Designing a minibinder for a DUF4160 domain-containing protein

The target is a DUF4160 domain-containing protein from Bacillota.

Target sequence: MPELCRFYNIVIKMIYSDNGQHNKPHFHVYYAEFEASVGVDGELLAGSLPVKQLKLVQAWAAIHEEELYKAWNMAVKNVPFGKIEPLR

Starting binder sequence: NNLEREERLRKIKEARIEMRKVFNELEKKEEISMKEVLIAAFYLYDFIKDIDGKDKADEFILELMKFETPEERFEFAKKVVKKYEEKYEELQ

Predicted structure:
Amino acid sequence: MPELCRFYNIVIKMIYSDNGQHNKPHFHVYYAEFEASVGVDGELLAGSLPVKQLKLVQAWAAIHEEELYKAWNMAVKNVPFGKIEPLR
Amino acid sequence: NNLEREERLRKIKEARIEMRKVFNELEKKEEISMKEVLIAAFYLYDFIKDIDGKDKADEFILELMKFETPEERFEFAKKVVKKYEEKYEELQ
Repeated sequence: MPELCRFYNIVIKMIYSDNGQHNKPHFHVYYAEFEASVGVDGELLAGSLPVKQLKLVQAWAAIHEEELYKAWNMAVKNVPFGKIEPLR
Repeated sequence: NNLEREERLRKIKEARIEMRKVFNELEKKEEISMKEVLIAAFYLYDFIKDIDGKDKADEFILELMKFETPEERFEFAKKVVKKYEEKYEELQ
């Protein structure tokens, strides 16, 4: 599962050919024992995150929205995609 | 219709309450971390989005990211809070 970036102990990954889950562009988030699926639009789709970590992920997604849609389009076609800058 | 307007105003009021809690806590601190500022900024982002829509919220967060330090970002965010508190009062 390719990693897009990490910041503040949050790890963000995007899965190849994941277009069968959740019916919208999304990525996967890992923080301590928590796992979540979050839409590129910031919607929590599955799992959970502590509130502060969800806000950080949502901020990052808003800043990198275009890059995330591009990465998603590449991922669903099994084309390698690049990393995205972390929230700083 | 009246129900849609009332629902919108309720969402804005709730977003304001949450945003004020976070900003009030940070205003009491002598030092504020970047993580704290970014969290507060996204509470403000939601408040802006509910009042003025996604494009204005995106403008805010992208402008905030042009500042480098937590202090600069927090000072900018507080100015934006004041602006949107005034817009909120106009909606009442």

Every structure and every change in binding described here is a computed prediction, not a measurement.

1. Is the Tyr43→Phe variant predicted to bind more strongly than the starting design? Tyr43, in the binder's second helix, lies against target Lys55. Yes, it appears to bind more strongly, and it becomes the parent, the design on which further replacements are made. Phe43 keeps the contact. Only a hydroxyl is gone, so the ring against the lysine's hydrocarbon stem is probably what counts.

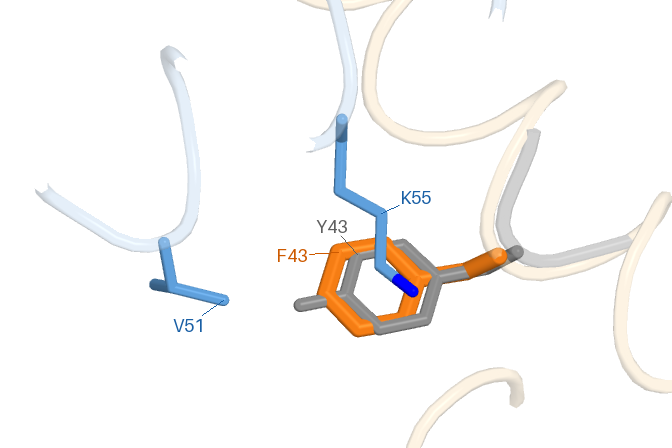
Tyr43→Phe beside target Val51 and Lys55, with the old side chain in gray, the new one in orange and target residues in blue. Throughout, dashed lines are the polar contacts of just the one model drawn; a bond that most other predictions lack is treated as absent in the text.

2. Would you expect Met34→Ser, Leu38→Tyr, Ile39→Gln and Phe42→Leu together to help engagement? Along the second helix, Met34 grazes target Tyr8 and Arg88, Leu38 meets Tyr8 and Leu87, Ile39 meets Lys52 and Leu56, and Phe42 covers Lys55, Gln58, Ala59 and Ala62. No, they should hinder it severely, and the parent stays. The complex can no longer be modelled with confidence. Reshaping so much of a nonpolar face probably spoils the fit, though no single replacement can be blamed.

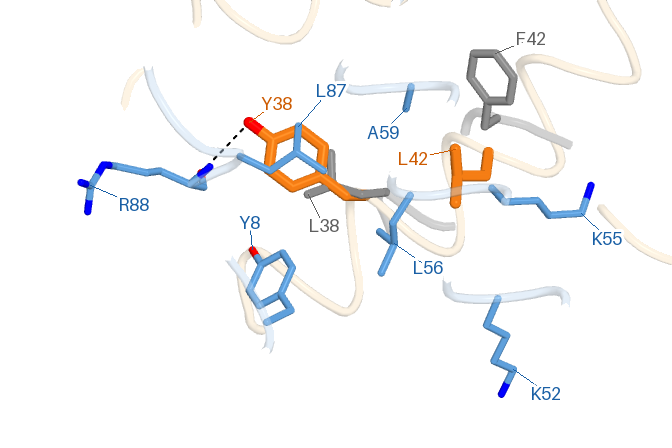
Phe42→Leu and Leu38→Tyr, with target Tyr8, Lys52, Lys55, Leu56, Ala59, Leu87 and Arg88.

3. Does Leu38→Arg alone cost us anything? The leucine rests on Tyr8 and Leu87, both in target loops. Yes, much of the predicted binding is lost, and we keep leucine. No reliable binding arrangement emerges. A long, charged side chain is probably hard to accommodate among these hydrophobic neighbours.

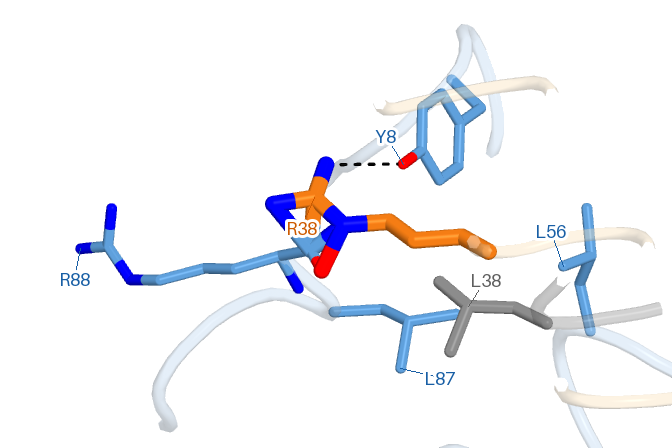
Leu38→Arg near target Tyr8, Leu56, Leu87 and Arg88.

4. Does the Ile39→Val variant bind more tightly than the parent? Ile39 sits against Lys52 and Leu56 on a target helix. No, predicted binding is weaker, so isoleucine stays. Valine reaches the same residues, but with one carbon fewer it likely fills the space less completely.

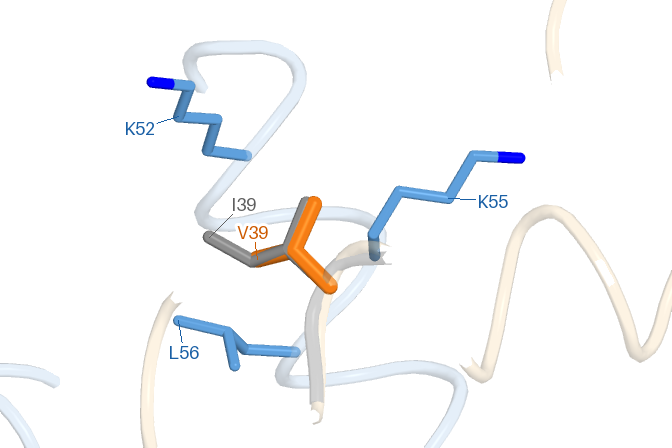
Ile39→Val with target Lys52, Lys55 and Leu56.

5. Is a design with Phe42→Glu, Phe43→Leu, Asp46→Glu and Arg73→Phe predicted to bind more strongly? Both phenylalanines touch target Lys55, with Phe42 extending to Gln58, Ala59 and Ala62. Asp46 forms a salt bridge with Lys55, and Arg73, in the binder's fourth helix, hydrogen-bonds to the backbone of target Arg88. No, it appears to bind far more weakly and is dropped. Its placement on the target is uncertain. Losing two rings and a hydrogen-bond donor while adding charge to a packing surface could all contribute.

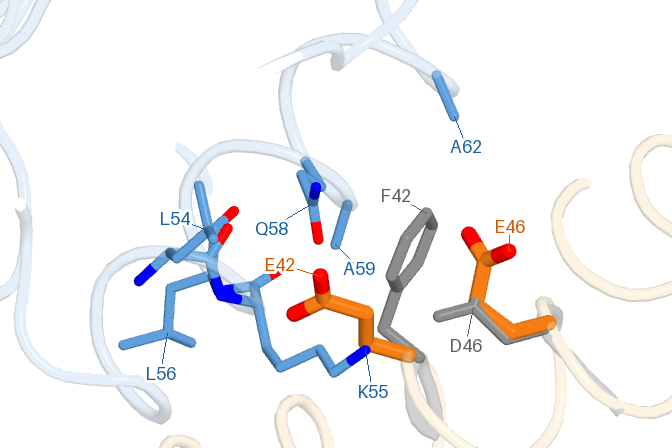
Phe42→Glu and Asp46→Glu, with the variant laid onto the parent's pose near target Leu54, Lys55, Leu56, Gln58, Ala59 and Ala62.

6. Would you expect Phe43→Leu by itself to help? The ring in question lies on target Lys55. No, it should hinder engagement greatly, and Phe43 remains. Leucine still touches Lys55, so the contacts alone do not explain the drop. A flat aromatic face may suit the lysine better than a branched aliphatic group does.

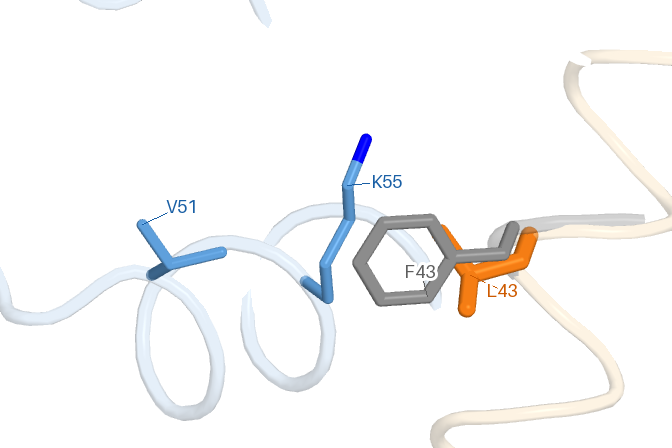
Phe43→Leu beside target Val51 and Lys55.

7. Do Lys35→Glu, Phe42→Met, Glu89→Pro and Glu90→Asp cost us anything? Lys35 leans on target Tyr8 and Leu56, and Phe42 spans Lys55, Gln58, Ala59 and Ala62. The two glutamates sit in a binder loop with no lasting target contact. No, the design gains predicted binding and becomes the parent, with all four carried forward. Glu35 keeps both neighbours, Met42 keeps all but Ala62, and the loop still makes no steady contact. A negative charge may suit this lysine-rich part of the target, and flexible methionine may settle well on its helix, but the credit cannot be divided.

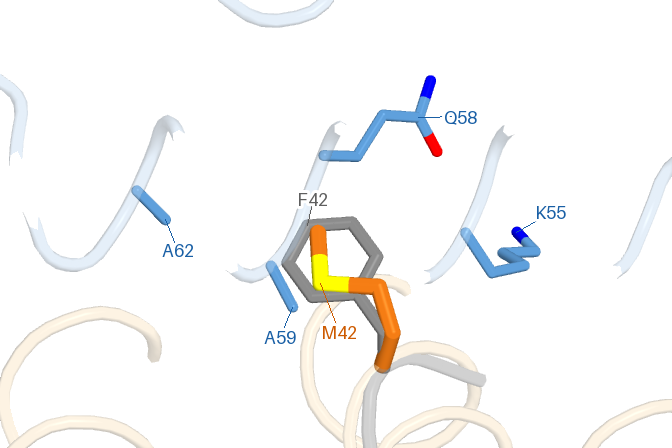
Phe42→Met with target Lys55, Gln58, Ala59 and Ala62.

8. Does the Met34→Gln variant bind more tightly than this parent? Met34 only brushes target Tyr8 and Arg88. No, predicted binding is essentially unchanged, and methionine is retained. Glutamine makes the same glancing contacts, which suggests that neither side chain contributes much at this edge.

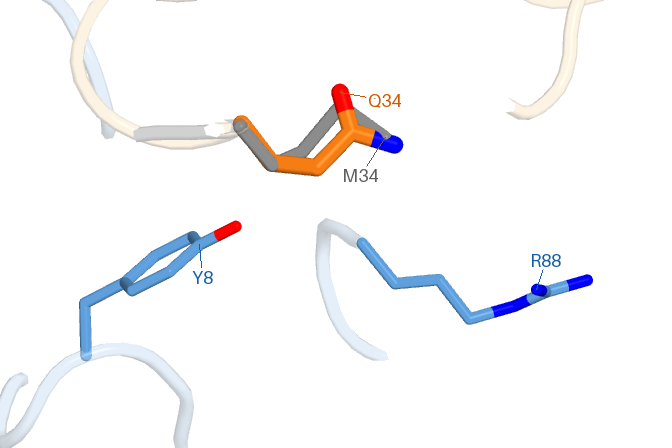
Met34→Gln near target Tyr8 and Arg88.

9. Is a design with Met34→His, Glu35→Lys, Leu38→Met and Arg73→Gln predicted to bind more strongly? In the parent, Met34 skims target Tyr8 and Arg88, Glu35 rests on Tyr8 and Leu56, Leu38 now touches just Leu87, and Arg73 bonds to the Arg88 backbone. No, it appears to bind far more weakly and is set aside. His34 gains a hydrogen bond to Tyr8 and packs against Leu87 and Arg88, while Lys35 and Met38 keep their predecessors' partners. Gln73, however, hardly reaches Arg88. The lost backbone bond and the restored positive charge are plausible causes, though neither is isolated.

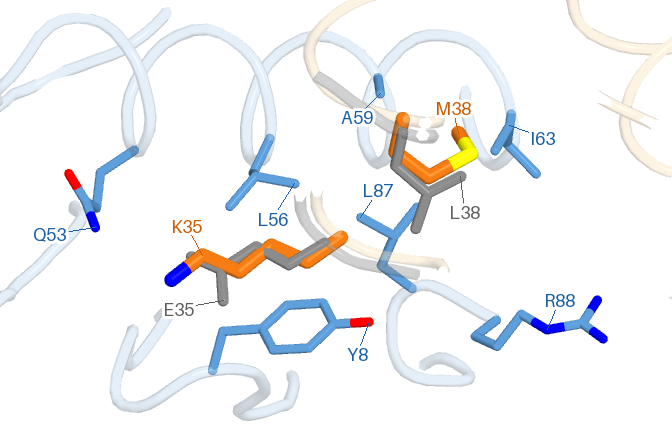
Glu35→Lys and Leu38→Met, with target Tyr8, Gln53, Leu56, Ala59, Ile63, Leu87 and Arg88.

10. Would you expect Asp58→Ser to help? Asp58, in the binder's third helix, sits close to the like charge of target Glu65. No, predicted engagement seems unaffected, so the parent stands. Serine removes the charge and makes only faint contact with Glu65. Any repulsion was presumably mild, perhaps because water screens it.

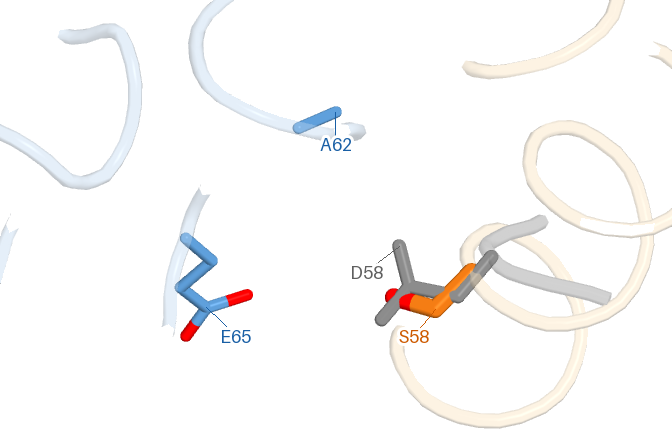
Asp58→Ser near target Ala62 and Glu65.

11. Does Ile39→Asn cost us anything? The isoleucine nestles against target Lys52 and Leu56. Yes, predicted binding falls sharply, and we keep Ile39. Asparagine merely grazes Lys52, Lys55 and Leu56. Binder Glu35 picks up packing and a salt bridge with Lys52, but these do not compensate. Taken with the valine result, this suggests that position 39 needs both bulk and nonpolar character.

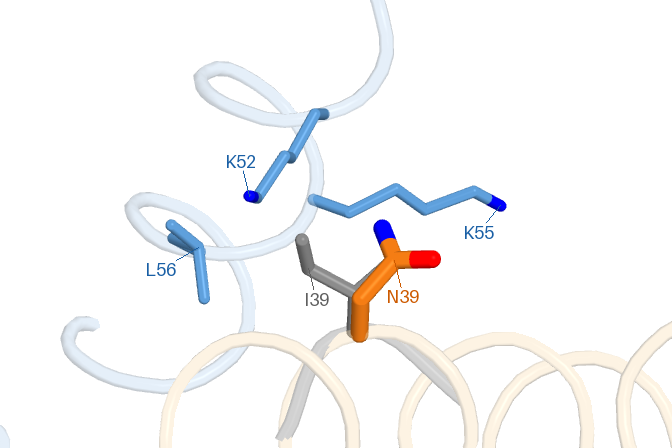
Ile39→Asn with target Lys52, Lys55 and Leu56.

12. Does the Leu38→Asp variant bind more tightly than the parent? Leu38 lies against target Leu87. No, predicted binding is far weaker, and the replacement is discarded. As with arginine, no dependable complex is obtained. Charges of either sign fare badly here, probably because they must give up water to enter a hydrophobic spot.

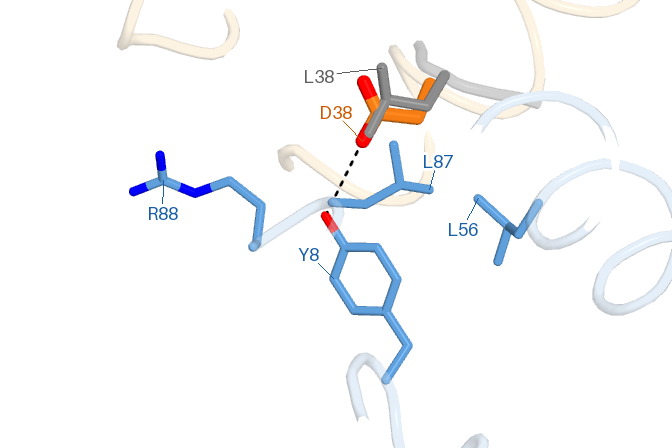
Leu38→Asp near target Tyr8, Leu56, Leu87 and Arg88.

13. Is the Ile61→Val variant predicted to bind more strongly? Ile61, in the binder's third helix, touches target Ile63. No, it appears to bind far more weakly, so Ile61 stays. Valine still meets Ile63, leaving the size of the loss unexplained by the contacts. The missing carbon may matter for a snug fit or for packing the binder's own helices.

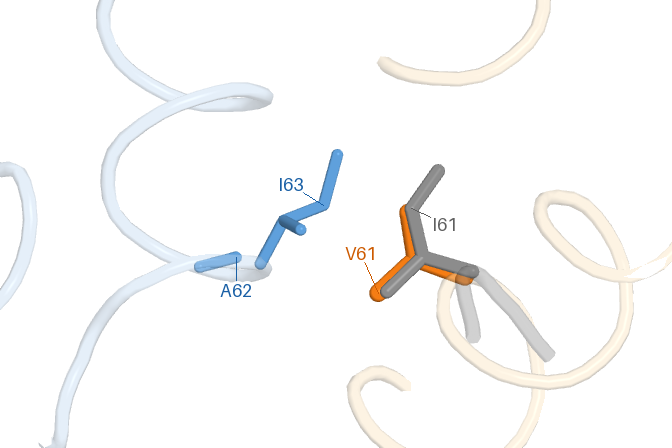
Ile61→Val beside target Ala62 and Ile63.

14. Would you expect Lys54→Glu to help? Lys54, also in the third helix, forms a salt bridge with target Glu65. No, it should hinder engagement, and the lysine is kept. Glu54 has no persistent contact with the target. Reversing the charge removes an attraction, which likely accounts for the loss.

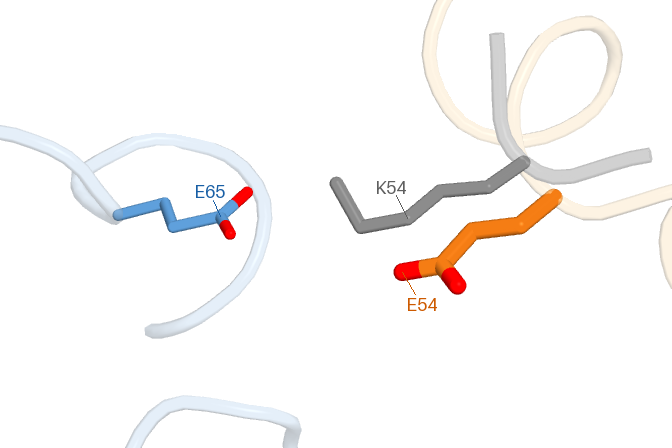
Lys54→Glu with target Glu65.

15. Do Met34→Ile, Leu38→Ile, Phe43→Glu and Asp58→Tyr cost us anything? Met34 brushes target Tyr8 and Arg88, Leu38 touches Leu87, Phe43 lies on Lys55, and Asp58 is near Glu65. Yes, predicted binding is lost, and the parent stays. Yet each new residue finds a partner: Ile34 packs against Tyr8, Ile38 against Leu56 and Leu87, and Tyr58 against Ala62, while Glu43 forms a salt bridge with Lys55. Given the leucine result at position 43, losing that ring is a reasonable suspect, but this combination cannot prove it.

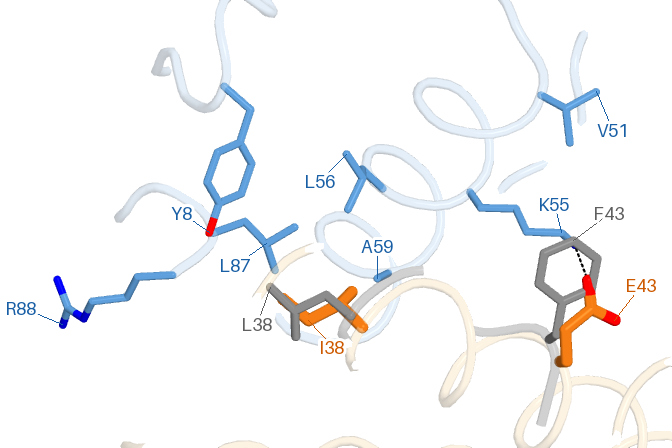
Leu38→Ile and Phe43→Glu, with target Tyr8, Val51, Lys55, Leu56, Ala59, Leu87 and Arg88.

16. Does the Leu38→Pro variant bind more tightly than the parent? Leucine's partner here is target Leu87. No, predicted binding is far weaker, and proline is not adopted. It touches both Leu56 and Leu87, so the trouble probably lies in the backbone. Proline lacks the amide hydrogen that a helix relies on, and it may distort the helix carrying most of the interface.

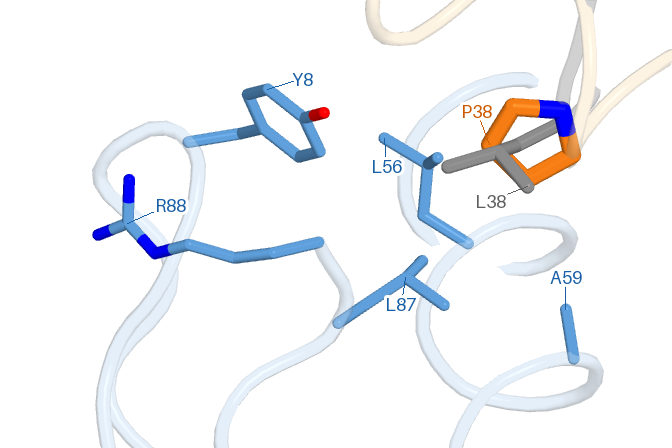
Leu38→Pro near target Tyr8, Leu56, Ala59, Leu87 and Arg88.

17. Is Leu38→Ile on its own predicted to give stronger binding? Again we start from leucine resting on target Leu87. Yes, the variant appears to bind more strongly and becomes the parent. Isoleucine keeps Leu87 and adds Leu56. Its different branching probably fits between the two leucines without introducing charge or breaking the helix. The loss in design 15 therefore seems to stem from the accompanying replacements.

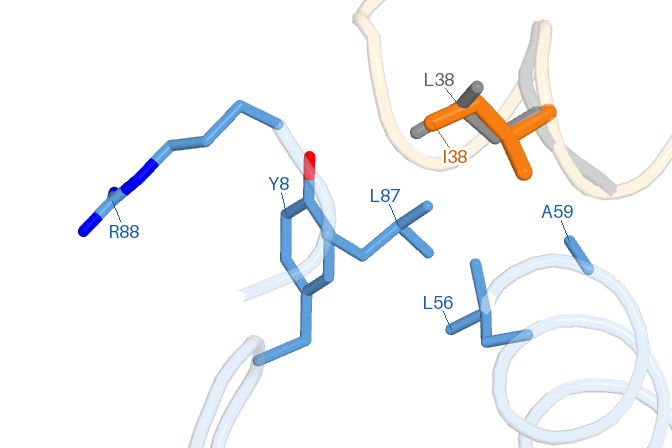
Leu38→Ile near target Tyr8, Leu56, Ala59, Leu87 and Arg88.

Design 17 is the best overall. It carries Lys35→Glu, Leu38→Ile, Phe42→Met, Tyr43→Phe, Glu89→Pro and Glu90→Asp, and it is predicted to bind far better than the starting design, with a confidently modelled interface.

Final binder sequence: NNLEREERLRKIKEARIEMRKVFNELEKKEEISMEEVIIAAMFLYDFIKDIDGKDKADEFILELMKFETPEERFEFAKKVVKKYEEKYPDLQ

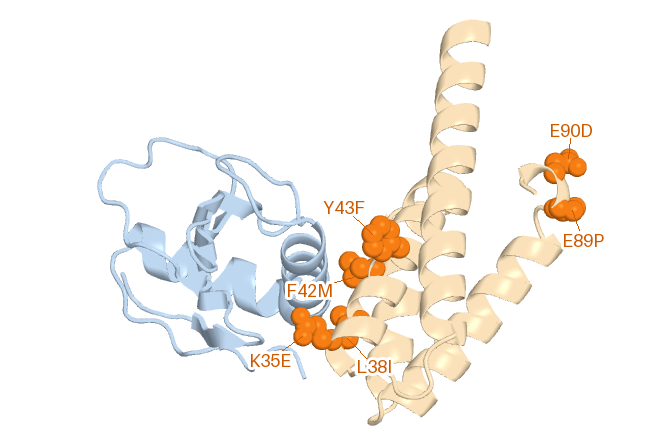
The whole final complex, with the target in pale blue, the binder in pale orange and side chains that differ from the start as orange spheres.

So what does this target want from a binder? The predictions favor an intact second helix with a closely fitted nonpolar face. That means isoleucine at 38 against target Leu56 and Leu87, isoleucine at 39 against Lys52, Lys55 and Leu56, and phenylalanine at 43 on Lys55. Met42, over target Lys55, Gln58 and Ala59, and Glu35, on Tyr8 and Leu56, belong to the best design but are supported only as part of a group.

Around this face, the predictions favor a positive charge at binder position 54 for target Glu65, and isoleucine at 61, although its direct contact does not persist in the final model. The best design also keeps Asp46 paired with target Lys55, Arg73 bonded to the Arg88 backbone, Tyr45 on Ala62 and Met65 on Ile63, none of them tested alone. Binder positions 34 and 58 appear more forgiving, accepting glutamine and serine respectively.

The predictions argue against charge or proline at 38, smaller or polar residues at 39, giving up the ring at 43, a negative charge at 54 and a shorter side chain at 61. They also show that an added hydrogen bond or salt bridge need not improve a design, especially when close packing is given up elsewhere.